Side-chain chemistry of a minibinder against a LAGLIDADG homing endonuclease

A β-sheet rich in polar side chains and bordered by arginines and lysines is an awkward surface to bind. A partner has to displace water from those groups and compensate them for it, with little exposed hydrocarbon to work with. This site, on a bacterial protein containing a LAGLIDADG homing endonuclease domain, posed that problem for a 72-residue helical minibinder.

Target sequence: MNTPPSIGWYLSGFSDGEGSFNVSLRQRPDHKLQWQVVLTFNVAQRDVTNLLLLQEHLQCGRLQRRSDGVHYFVVTNYVEIVEKVFPFFERFPFQSESKTKNFALFKQIAAIVYSGEHLARKGFMRIIELREKLNEGRGRKRKYEKQDVVEDFERILRNQTSDKQKLSA

Starting binder sequence: GLEDALAKVYDYSYEQAEKAKADGDSFKDAFNDGLEWYFDYKTDVGADNYSSDQQYQMFDAYFNALNAVYDQ

In silico complex, binder last:
């Protein structure tokens, strides 16, 4: 998408004020030995105009509407986040200190997932540390506390090592 | 099937939204803070066995549940 600079900086400023980057953790039932990382980006506003403009220039995302008239623009697909959302805000960077820090943390987490390093202890522990800093440590409302996630991951790795030792004997 | 999974996501999300509202959370905060609960719970209803479009319907159910609670 060829975004005129005036539009690009306008949407960056809008997203700086209204956007949210979120990192969620989940366990896959078909892969009980793995934790999965889910990345999302969303923006809310009553007037849908800027959300439609975001959708046009990002070439991704879906719109939802509250009964009170507030609209949400949401991107939940990893590929769209990395290939469409990231390049846009790298070309038109956020200006606030807080959003700049959150975006940098969010990108570091995404890079660890992209490389597959999150499937090993070191990479996964790095994601947990980065997530603790995201959105000024709002993890207090998270389903999984840092300590619980770390403990479960260590349990999974111990079971994998034990199973391999039995098979190799 | 899908209709059952959608109902479960809606009911679970509704209960989580009620807790968030009781805590004084805004819709925006409840939505953002609830994403981890939603993504984890949809795994429990077998979301990975459904198409991308069907999984988006689960996201719609999550959003609509929050909307229903905060519309009260």
């Amino acid at each position: 998408m060829n975004t005129p600079p005036s539009i690009g900086w306008y949407l960056s400023g809008f997203s700086d004020g209204e956007g949210s980057f979120n990192v969620s953790l989940r366990q896959r039932p078909d892969h009980k030995l793995q934790w999965q990382v889910v990345l999302t980006f969303n923006v809310a506003q009553r007037d849908v105009t800027n959300l439609l403009l975001l959708q046009e220039h990002l070439q991704c995302g879906r719109l939802q509407r509250r009964s009170d008239g507030v609209h949400y623009f949401v991107v939940t697909n990893y590929v769209e986040i990395v290939e469409k959302v990231f390049p846009f805000f790298e070309r038109f960077p956020f200006q606030s200190e807080s959003k700049t820090k959150n975006f940098a943390l969010f990108k570091q987490i995404a890079a660890i997932v992209y490389s597959g390093e999150h499937l090993a202890r070191k990479g996964f522990m790095r994601i947990i540390e980065l997530r603790e800093k995201l959105n000024e440590g709002r993890g207090r409302k998270r389903k999984y506390e840092k300590q619980d996630v770390v403990e479960d991951f260590e349990r999974i790795l111990r079971n994998q090592t034990s199973d391999k030792q039995k098979l190799s004997a | 099937g899908l209709e059952d999974a959608l109902a479960k996501v809606y009911d679970y999300s509704y209960e989580q939204a009620e807790k968030a509202k009781a805590d004084g959370d805004s819709f925006k905060d409840a939505f953002n803070d609830g994403l981890e609960w939603y993504f984890d719970y949809k795994t429990d209803v077998g979301a990975d066995n459904y198409s991308s479009d069907q999984q988006y319907q689960m996201f719609d159910a999550y959003f609509n549940a929050l909307n229903a609670v905060y519309d009260q």

Binder helix 2 lay across the sheet and reached the target loop at K141 to Y144, while helix 3 covered the region around target R62 to S67. Each variant was made from the current lead, initially the starting design, and compared with it. All structures and binding effects described here were computed, and none has been checked by experiment.

The first substitution, Y70Q, replaced a helix 3 tyrosine that only grazed target R66. It was predicted to be tolerated, ranking about level with the starting design, which remained the current lead. The glutamine rested against target R66 and hydrogen-bonded to target S67, but binder N67 lost its bond to that serine's side chain. A salt bridge to target R62 also passed from binder D53 to D60, so gains and losses may have cancelled.

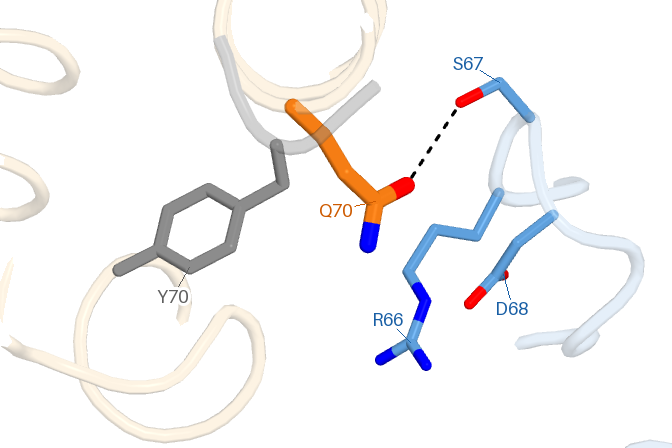
Y70Q beside target R66, S67 and D68, with the old side chain in gray, the new one in orange and target residues in blue. Here and below, any dashes link polar atoms that lie close in one sampled model; a bond that most other predictions lack is treated as absent in the text.

L35Y put a phenol ring on helix 2, where leucine had packed against target N22. Predicted binding was far weaker. The variant could not be placed reliably on the target, possibly because the ring needed more room than the sheet allowed.

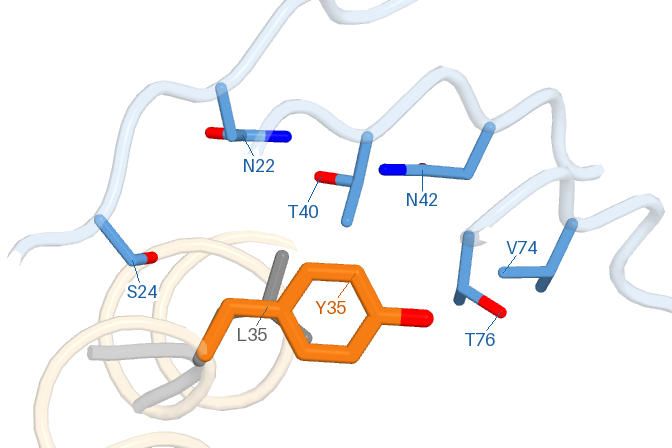
L35Y laid onto the earlier design's pose, near target N22, S24, T40 and N42.

Next door, E36L removed a glutamate that formed a salt bridge with target R131 and hydrogen bonds to the backbone of target L25 and K143. This variant ranked far lower and had no dependable binding mode. Leucine can neither pair with a charge nor accept hydrogen bonds, which probably left those partners unsatisfied.

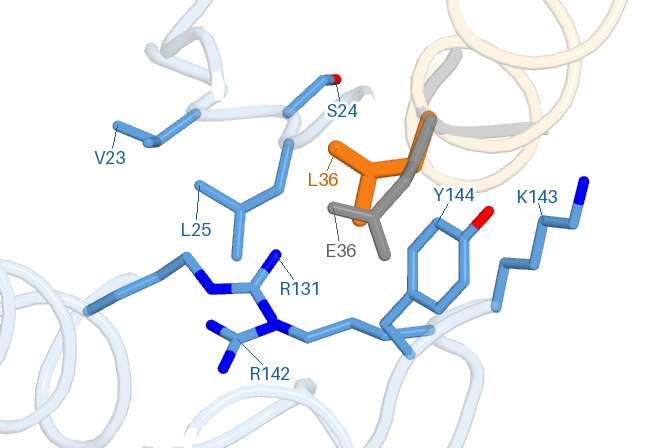
E36L superimposed on the earlier design's pose, with target S24, L25, R131 and K143.

L35R exchanged the leucine against target N22 for a long, positively charged side chain. It was predicted to be severely damaging, and the binder's placement became uncertain. Burying a guanidinium group against an already basic target would plausibly be costly in both space and charge.

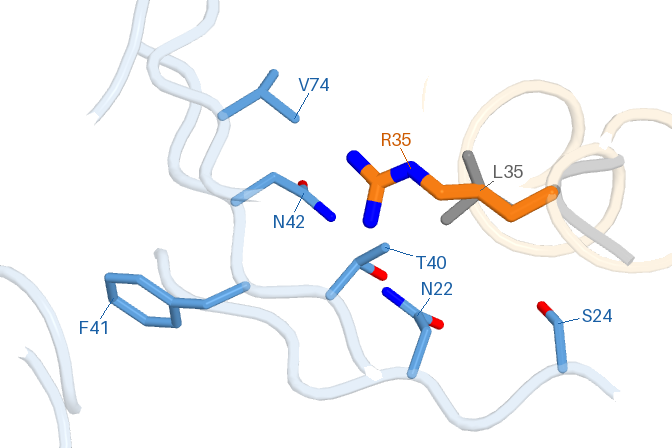
L35R laid onto the earlier design's pose, facing target N22, T40 and N42.

D40E added a methylene to a helix 2 aspartate that lay against target R26, paired with target K143 and hydrogen-bonded to target Y144. Predicted binding was weaker, with no trustworthy geometry to inspect. Since the charge was unchanged, the reach of the carboxylate seemed to matter.

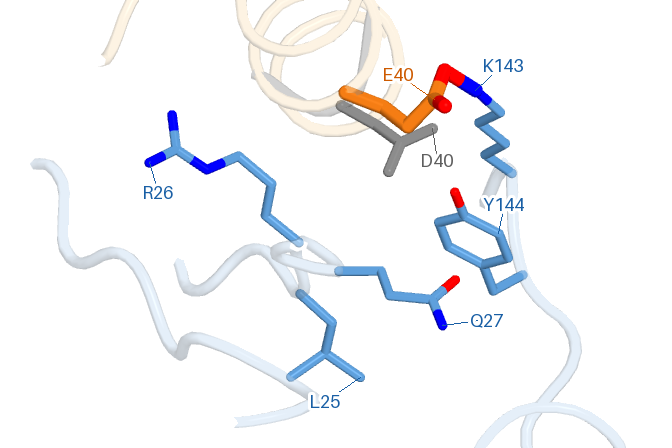
D40E among target R26, Q27, K143 and Y144.

In W37Y, a smaller aromatic replaced the helix 2 tryptophan lying against target loop residues R142 and K143. The substitution was predicted to stabilize the complex, and this variant became the current lead. Tyrosine touched the same residues, so the contacts did not explain the gain, although its ring may have fitted more easily beside the loop.

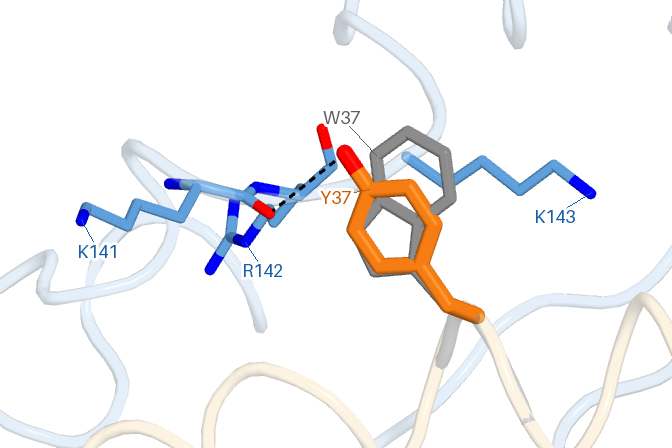
W37Y alongside target K141, R142 and K143.

On that background, E36Y introduced a ring in place of the glutamate linking target R131 with the backbone of target L25 and K143. The variant ranked far lower, and no convincing complex emerged. Tyrosine can form hydrogen bonds, but a bulky neutral phenol was presumably a poor stand-in for a carboxylate.

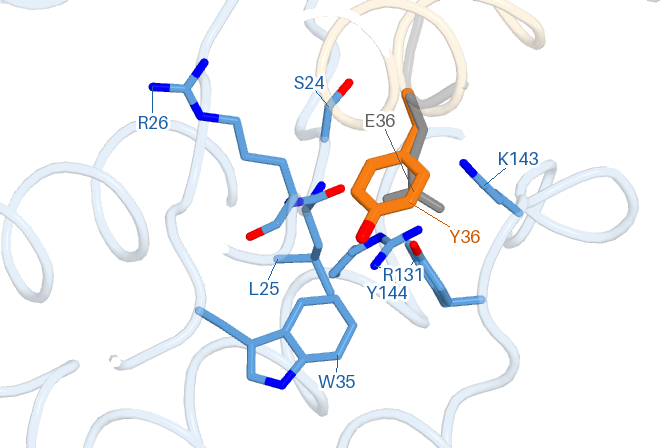
E36Y overlaid on the earlier design's pose, near target L25, R131, K143 and Y144.

L35F kept the contact with target N22 in the hands of a hydrophobic residue but made it aromatic. Predicted binding was much weaker, and the orientation of the binder was unresolved. Phenylalanine has neither a hydroxyl nor a charge, which pointed to size or shape as the difficulty.

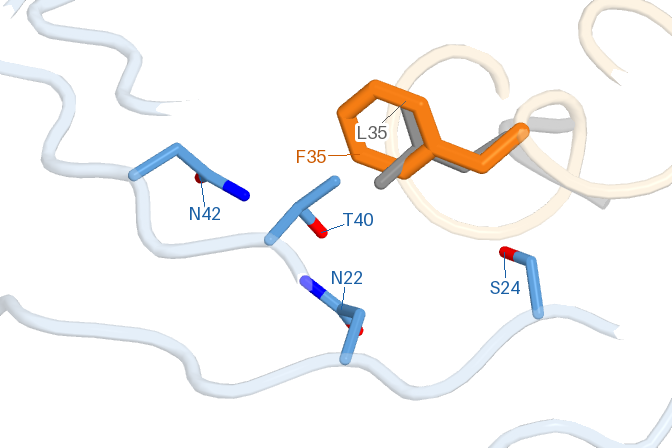
L35F opposite target N22, S24, T40 and N42.

E36L then recurred in the presence of Y37, again removing the carboxylate that engaged target R131 and the nearby backbone. It was once more predicted to be highly damaging and gave no reliable structure. The change at the neighboring position had apparently done nothing to relax the need for glutamate.

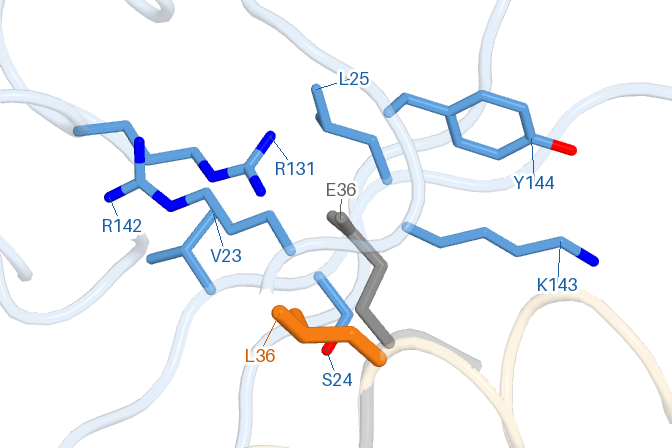
E36L laid onto the earlier design's pose, among target L25, R131, K143 and Y144.

D40I placed a branched hydrocarbon where aspartate had bonded to target K143, Y144 and, in the current lead, the backbone of target Q27. It was predicted to destabilize the complex greatly. New contacts could not be assigned, but losing the carboxylate altogether appeared more costly than displacing it as D40E had.

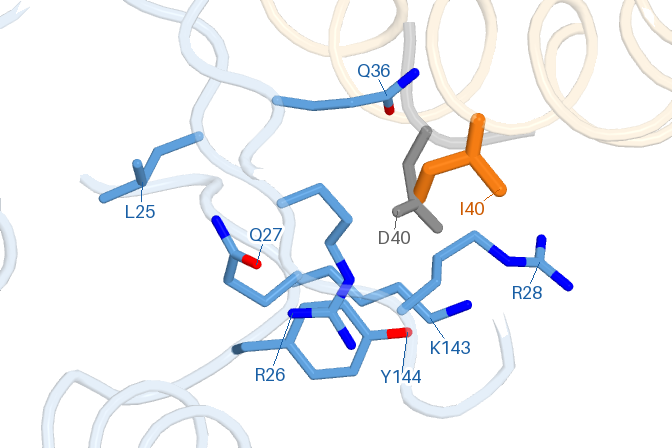
D40I surrounded by target R26, Q27, K143 and Y144.

F31M traded the helix 2 ring that rested on target N42 and Y72 for a flexible thioether. The variant ranked lower and lacked a well-defined placement. Methionine is also hydrophobic, so the flat, rigid face of phenylalanine was probably what suited this patch.

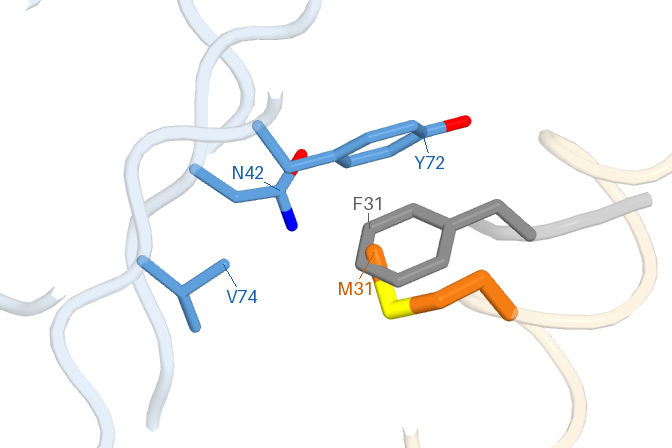
F31M next to target N42, Y72 and V74.

With L35S, the leucine contacting target N22 gave way to a small polar residue. Predicted binding was weaker, though the drop was smaller than with the rings or arginine. The binding mode was again uncertain. Serine would avoid crowding but probably gave up useful nonpolar packing.

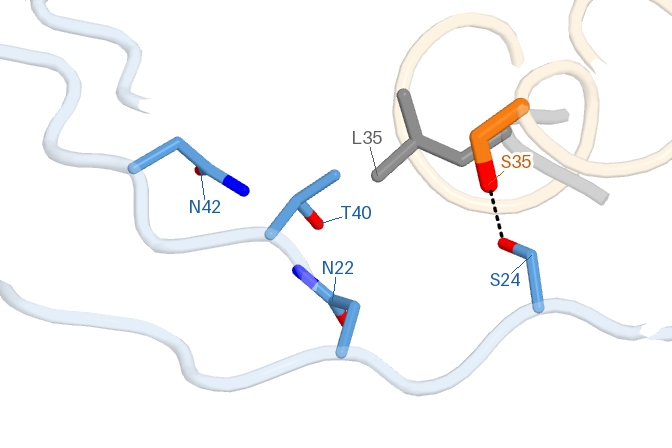
L35S across from target N22, S24, T40 and N42.

L35Y also reappeared on the Y37 background, replacing the same leucine over target N22. It ranked far below the current lead, without a credible docked arrangement. Taken together, the substitutions here suggested a snug space that leucine filled and larger side chains overfilled.

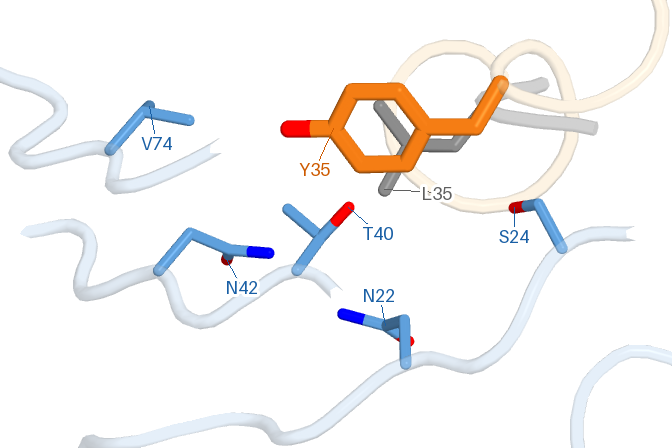
L35Y with target N22, T40, N42 and V74.

On helix 3, N67D turned an amide into a carboxylate of nearly the same shape. The asparagine had touched target R66 and hydrogen-bonded to both the backbone and side chain of target S67. Predicted binding was far stronger, and the variant became the current lead, carrying W37Y/N67D. Aspartate kept those contacts, although binder D29 lost a salt bridge to target R138 and binder D71 a hydrogen bond to target S67. Negative charge near target R66 and stronger hydrogen bonding were plausible causes, but no new salt bridge appeared.

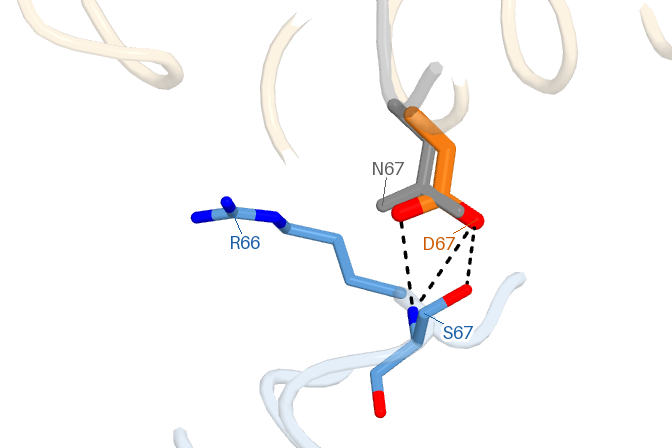
Binder substitution N67D beside target R66 and S67.

K42L replaced a helix 2 lysine that made only glancing contact with target R26. It was predicted to be advantageous and was carried forward into the current lead. Leucine was just as peripheral, so the contacts offered no explanation. Removing a positive charge near an arginine, or steadying the binder's own fold, might have helped.

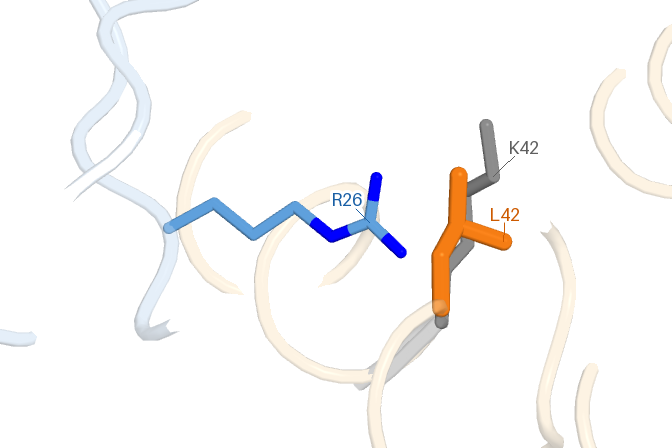
K42L near target R26.

D67S shortened and neutralized the aspartate that lay against target R66 and bonded to target S67. The variant ranked lower. The new serine hydrogen-bonded to target R66 but no longer held target S67, and binder F27 and F31 both came away from target Y72. Gains elsewhere, including a salt bridge from binder D33 to target R138, evidently did not compensate. Both the charge and the length of aspartate seemed useful here.

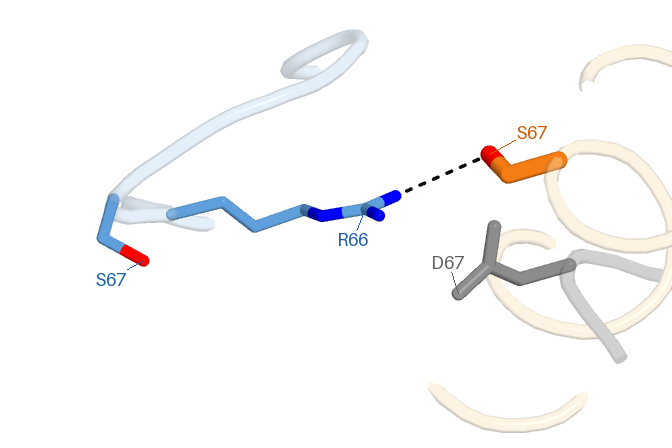
Binder substitution D67S next to target R66 and S67.

F63Y added a hydroxyl to the helix 3 ring nestled among target Q64, R65, R66 and Y72. It was predicted to destabilize the complex severely. The tyrosine made hydrogen bonds to the backbone of target V70 and H71, but left target Q64 and R65. Binder F27 also lost its packing on target R66 and Y72, and binder F39 its contact with target T76. Accommodating the hydroxyl probably shifted the binder at a cost greater than the new bonds repaid.

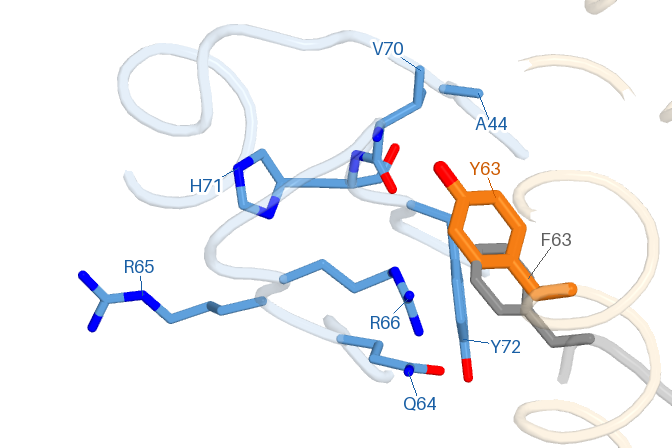
F63Y among target Q64, R65, R66, V70, H71 and Y72.

F27R put a cation in place of the helix 2 phenylalanine packed against target R66 and Y72. Predicted binding was weaker. The arginine touched target V70 instead and sat close to target R46, while binder F39, T43 and F63 each lost some packing. Charge repulsion and loss of the ring likely outweighed new polar contacts elsewhere, such as a salt bridge from binder D29 to target R138.

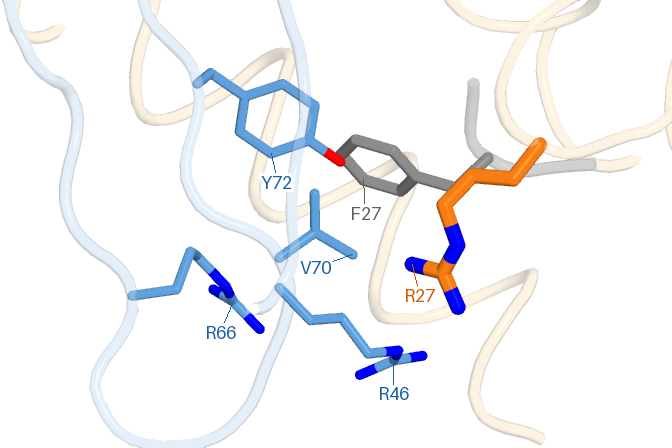
F27R with target R46, R66, V70 and Y72.

The best design overall carried W37Y/K42L/N67D. It ranked far higher than the start, and its interface was predicted with confidence.

Final binder sequence: GLEDALAKVYDYSYEQAEKAKADGDSFKDAFNDGLEYYFDYLTDVGADNYSSDQQYQMFDAYFNALDAVYDQ

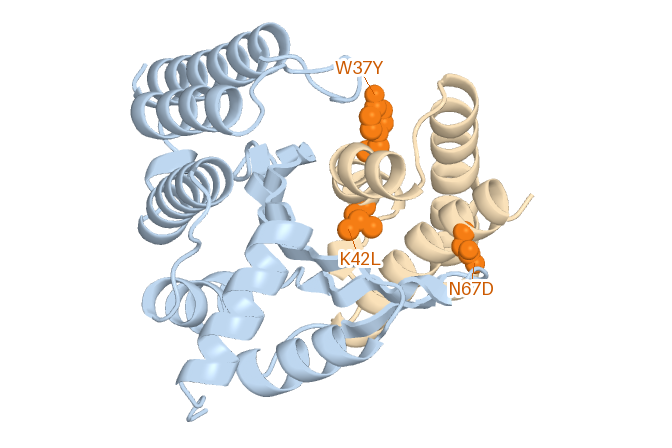
The whole final complex, with the target in pale blue, the binder in pale orange and side chains that differ from the start as orange spheres.

For this target, the predictions favored precisely placed carboxylates: binder E36 against target R131 and the nearby backbone, the short D40 against target K143 and Y144, and D67 at target R66 and S67. Binder D23, D25, D48 and D60 made further modeled salt bridges, and N32, F39 and F59 engaged the sheet, though none of these was varied. Among the polar contacts, the models preferred closely fitted nonpolar side chains, namely leucine at binder position 35 and phenylalanine at 27, 31 and 63. They also favored tyrosine over tryptophan at 37 and leucine over lysine at 42. The changes they argued against were neutralizing the acids at 36, 40 or 67, lengthening the one at 40, enlarging or shrinking L35, introducing arginine at 27 or 35, and adding a hydroxyl to F63, even though it offered new hydrogen bonds.